The target is a C-type lectin domain-containing protein from birds (Aves).

Target sequence: MTHLFLFLLFGALALSGSEDSSARQICRSRCQKGWISYKDHCYMLIQERMTWLEAEKTCSAKSAGGHLTSITSAEQNEFLRKLSQGQQNTQFWTGGTYLKGSSLKWSDGSLITFVQRPLSSIFHAVGGLINSLLNIKLCLMVNIGGGAQWDSSPCGQKLPFICTYKPSLVQLSLNH

Starting minibinder sequence: GLTPEELRELKIEKLRELIRKQVAYIEKLRAEPPEKAEENQQIIDIYEDYIEEIMKAIKRLESQ

All structures and effects on binding described here are computational predictions, not measurements.

## Variant 1: L18S

Leu18, on the binder's first helix, rests against the target's Gln88. With serine in its place, predicted affinity rises, and this variant becomes the incumbent, the design on which further mutations are made. Ser18 only grazes Gln88, while binder Gln22 gains a hydrogen bond to target Gln87. A small polar side chain may suit this glutamine-bearing loop better than a hydrophobic one.

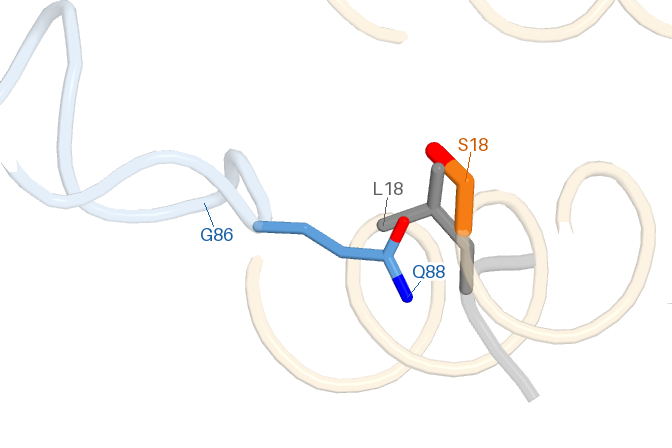
L18S beside target Gly86 and Gln88, with the old side chain gray, the new one orange and target residues blue. Only one of the repeated predictions is pictured each time, with dashes for its possible hydrogen bonds; the description keeps to bonds found in a majority of the models.

## Variant 2: E39R

Glu39, on the binder's second helix, forms a salt bridge with target Lys82. Reversing its charge lowers predicted affinity, so glutamate stays. Arg39 hydrogen-bonds to the target's Ser37 backbone and lies against Tyr38 and Phe79, but the salt bridge is gone and binder Tyr47 loses its packing against target Leu83. The new contacts apparently cannot repay those losses.

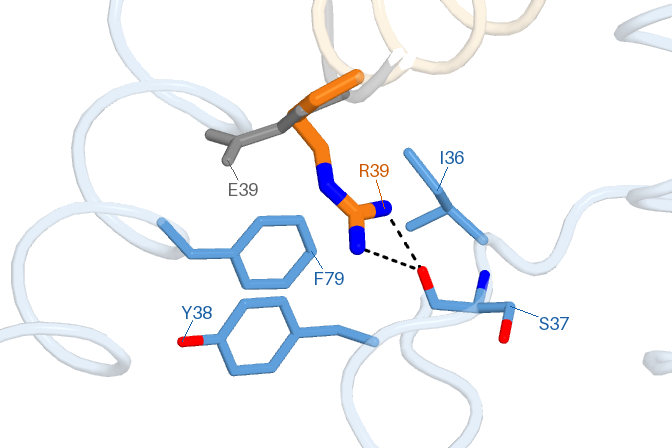
E39R near target Ser37, Tyr38 and Phe79, with the old binder laid onto the new pose.

## Variant 3: Q42V

Valine replaces binder Gln42, a second-helix residue that leans on Ile36 in a target strand. Computed binding goes down sharply, and the incumbent stands. The variant cannot be placed reliably on the target, so there are no new contacts to interpret.

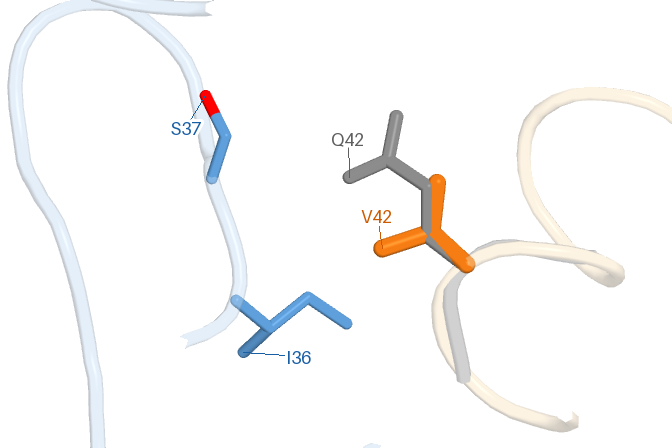
Q42V near target Ile36 and Ser37, with the variant laid onto the incumbent's pose.

## Variant 4: S18V

Binder Ser18, hardly in contact with target Gln88, becomes valine. Predicted affinity decreases, and serine is kept. Val18 presses against Gln88 as leucine did, suggesting that hydrophobic bulk beside this polar residue is unhelpful even when it adds contact.

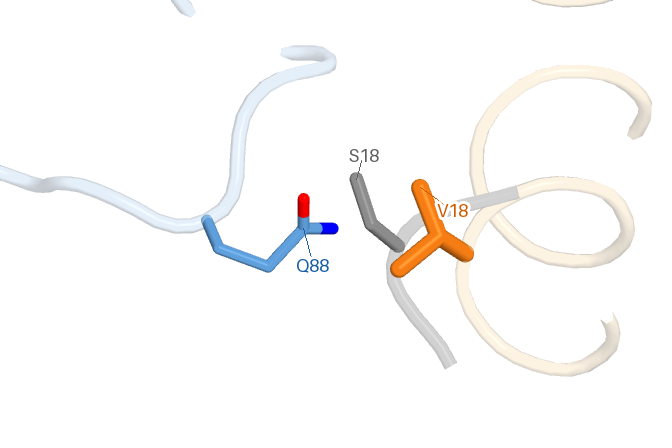
S18V beside target Gln88.

## Variant 5: N40D

Asn40, on the binder's second helix, hydrogen-bonds to target Lys82. Aspartate leaves computed binding about level and is not carried forward. Asp40 makes a salt bridge to Lys82, but binder Glu39 loses its own, so the lysine seems simply to trade partners.

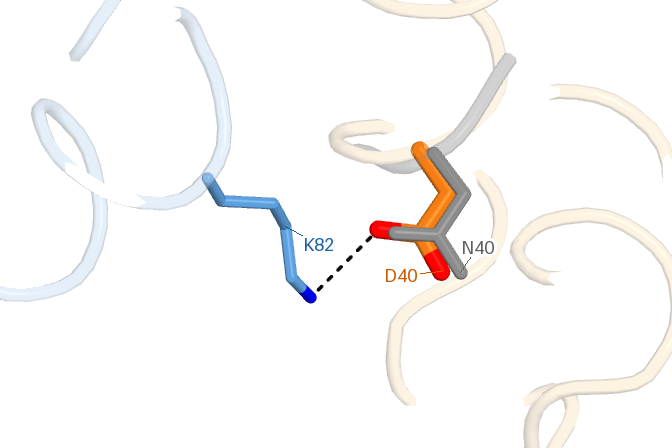
N40D beside target Lys82.

## Variant 6: Y50H

Further along the second helix, binder Tyr50 lightly brushes target Leu45, Leu83 and Gln87. When it becomes histidine, predicted affinity falls, and the incumbent holds. His50 has only faint contact with target Gln47 and Gln87, while binder Ile46 gains contact with target Ile36. The larger ring may cover this surface better, though such light contacts explain little.

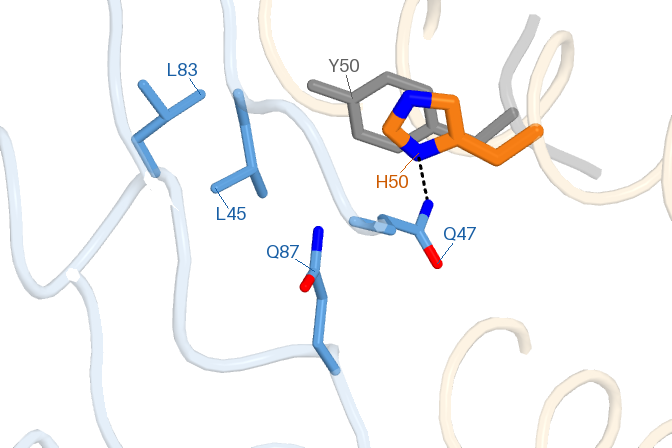
Y50H among target Leu45, Gln47, Leu83 and Gln87.

## Variant 7: I54N

Binder Ile54, on the second helix, has no stable contact with the target. Changing it to asparagine increases predicted affinity, and I54N joins L18S in the incumbent. Asn54 makes no stable contact either, although binder Tyr50 now settles against target Gln87. The effect may be indirect; the contacts offer no clear cause.

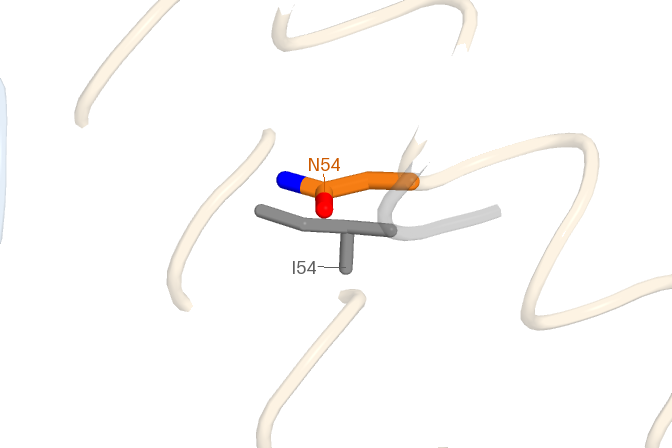
I54N, with no target residue close enough to be drawn.

## Variant 8: I46A

Ile46, on the binder's second helix, sits against target Gly34 and is trimmed to alanine. Computed binding goes up, and the mutation is carried forward. Ala46 touches target Ile36, binder Gln42 gains packing and a backbone hydrogen bond at target Ser37, and binder Gln22 hydrogen-bonds to target Gln47. Binder Ile43 and Tyr50 lose their packing against target Ile36 and Gln87, respectively. The smaller side chain plausibly lets the helix seat better along the target strand.

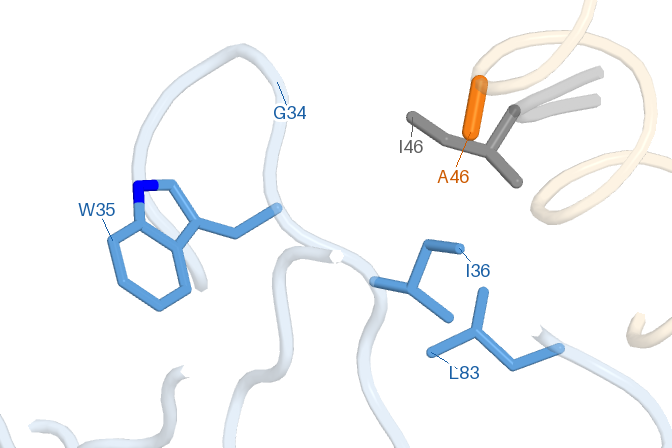
I46A among target Gly34, Trp35, Ile36 and Leu83.

## Variant 9: Y50I

In the incumbent, binder Tyr50 now lies against target Leu45 and Gln47 and hydrogen-bonds to the Leu45 backbone. Predicted affinity falls with isoleucine here, so tyrosine remains. Ile50 scarcely reaches target Leu45, Gln47 or Gln87. Like histidine, it lacks tyrosine's length and terminal hydroxyl, which probably matter for spanning this gap.

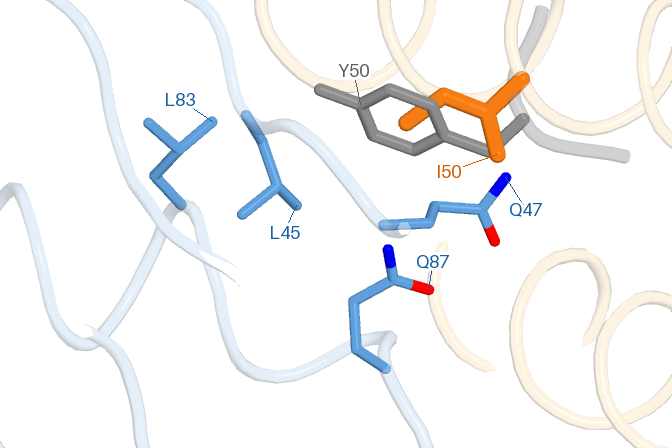
Y50I among target Leu45, Gln47, Leu83 and Gln87.

## Variant 10: Q42L

Binder Gln42 fits against target Ile36 and Ser37 and hydrogen-bonds to the Ser37 backbone. Leucine brings a large decrease in predicted affinity and is dropped. Leu42 only skims those residues, and the hydrogen bonds from binder Gln22 to target Gln47 and from binder Tyr50 to target Leu45 disappear. Leucine has similar bulk but no amide, which suggests that glutamine's polar tip helps position the binder.

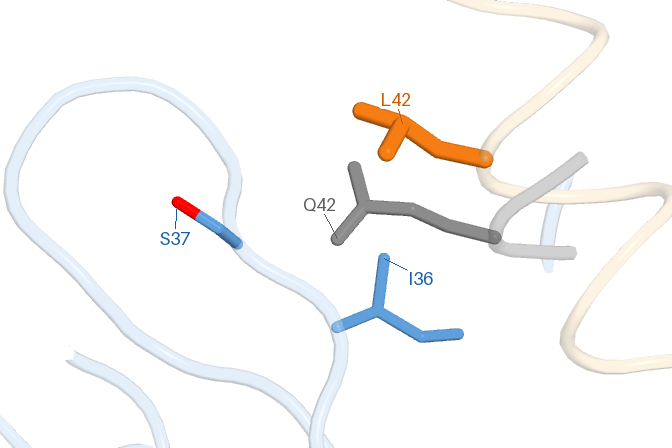
Q42L beside target Ile36 and Ser37.

## Variant 11: E53Q

Glu53, on the binder's second helix, hydrogen-bonds to target Gln47. With glutamine, predicted affinity is essentially unchanged, and the incumbent keeps glutamate. Gln53 bonds to the same partner, so this contact appears not to need a charge.

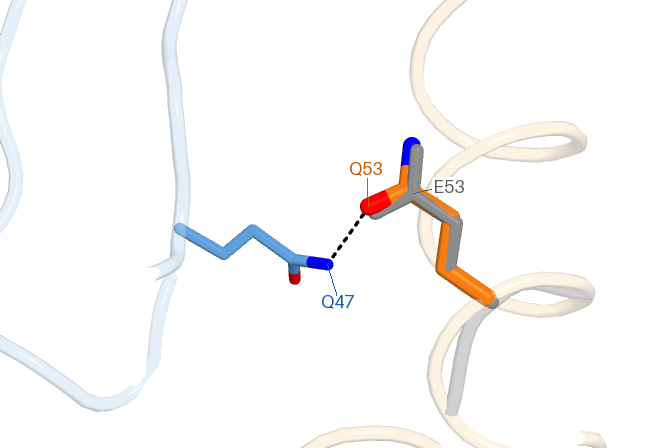
E53Q beside target Gln47.

## Variant 12: N40H

Histidine replaces binder Asn40, a hydrogen-bond partner of target Lys82. Computed binding holds roughly steady, and asparagine stays. His40 makes only glancing contact with Lys82, binder Glu32 loses its salt bridge to that lysine, and binder Lys36 brings a like charge near it. These changes look unfavorable, so the contacts do not explain the tolerance.

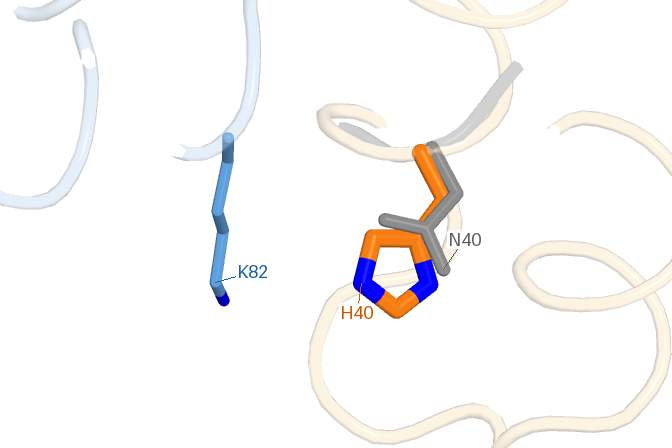
N40H beside target Lys82.

## Variant 13: A46R

Binder Ala46, nestled against target Ile36, becomes arginine. Predicted affinity falls steeply, and alanine is retained. No dependable bound arrangement emerges. Since alanine also outperforms isoleucine, a reasonable inference is that this position has little room for a long, charged side chain.

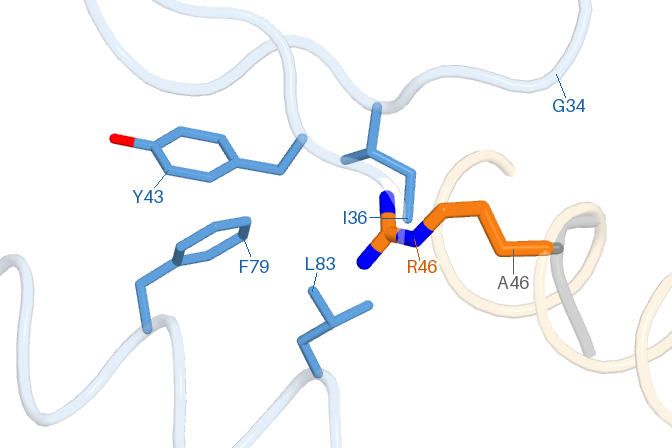
A46R near target Gly34, Ile36, Tyr43, Phe79 and Leu83, with the variant laid onto the incumbent's pose.

## Variant 14: Q42T

Threonine takes the place of binder Gln42, which contacts target Ile36 and bonds to the Ser37 backbone. Computed binding goes down by a wide margin, leaving the incumbent in place. Thr42 hardly meets either residue, and binder Gln22 and Tyr50 again lose their hydrogen bonds to target Gln47 and Leu45. Polarity alone seems insufficient: threonine is probably too short to reach the strand's backbone.

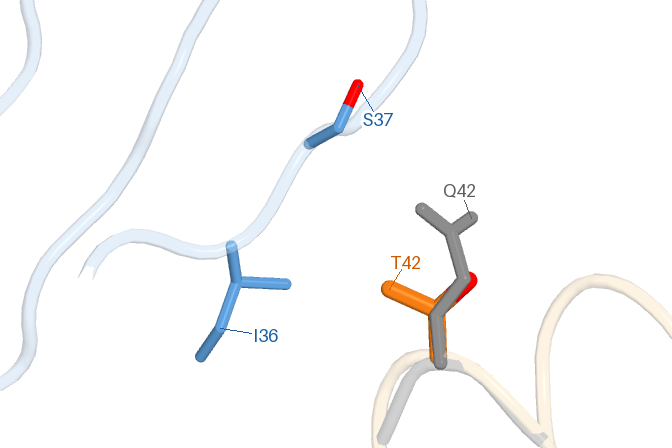
Q42T near target Ile36 and Ser37, with the old binder laid onto the new pose.

## Variant 15: S18Y

Binder Ser18, still just grazing target Gln88, is changed to tyrosine. Predicted affinity decreases greatly, so serine stays. Tyr18 lies against Gln88, while binder Glu39 trades its salt bridge with target Lys82 for contact with target Tyr38 and Phe79. Binder Gln22 and Gln42 lose their respective contacts with target Gln47 and Ile36. Bulk at position 18 may shift the binder enough to disturb distant interactions.

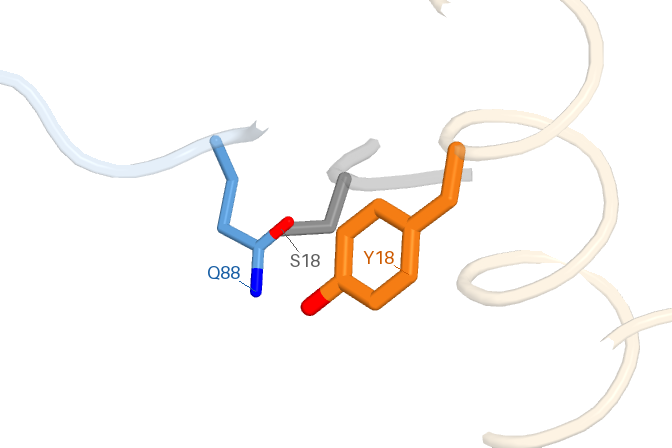
S18Y beside target Gln88.

## Variant 16: Q42V

Valine is now tried in a binder carrying I46A and I54N, where Gln42 touches target Ile36 and Ser37 and bonds to the latter's backbone. Predicted affinity falls sharply, and glutamine is kept. Val42 makes only marginal contact with both residues, and the hydrogen bonds from binder Gln22 and Tyr50 to target Gln47 and Leu45 are lost. Valine offers neither glutamine's reach nor its amide, which likely explains the result in both backgrounds.

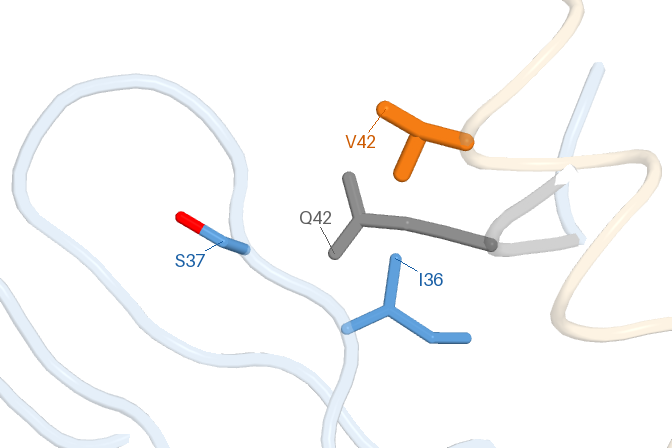
Q42V beside target Ile36 and Ser37.

## The resulting design

The best design overall is variant 8, L18S+I46A+I54N, whose predicted affinity is far above that of the starting design.

Final sequence: GLTPEELRELKIEKLRESIRKQVAYIEKLRAEPPEKAEENQQIIDAYEDYIEENMKAIKRLESQ

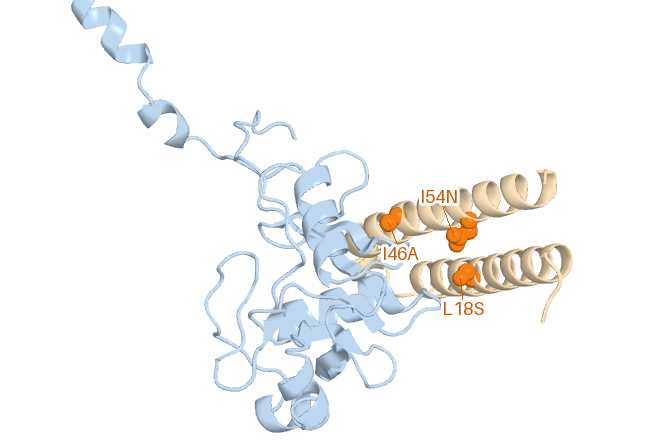
The final complex, with the target pale blue, the binder pale orange and the side chains that differ from the start as orange spheres.

This interface is modelled with confidence. Target Lys82 forms salt bridges with binder Glu32 and Glu39, hydrogen-bonds to binder Asn40 and rests against binder Ile43. Binder Tyr25 and Tyr47 bond to the target backbone between Lys82 and Gly86, while binder Glu17, Lys21 and Gln22 engage the target's Gly86 to Gln88 loop. Target Gln47 hydrogen-bonds to binder Gln22, Glu53 and, in this design, Asn54.

## What this target wants

The predictions most strongly favor glutamine at binder position 42, apparently for an amide that reaches the target's Ser37 backbone. They also favor small residues at binder positions 46 (alanine) and 18 (serine), tyrosine at 50, glutamate at 39 facing target Lys82, and asparagine over isoleucine at 54. Binder positions 40 and 53 tolerate the polar alternatives tried. Binder Tyr25 and Tyr47 look central but are never varied, so their importance is untested.

The changes to avoid, according to the predictions, are leucine, valine or threonine at binder position 42, bulk at 18 or 46, arginine at 39, and shorter side chains at 50.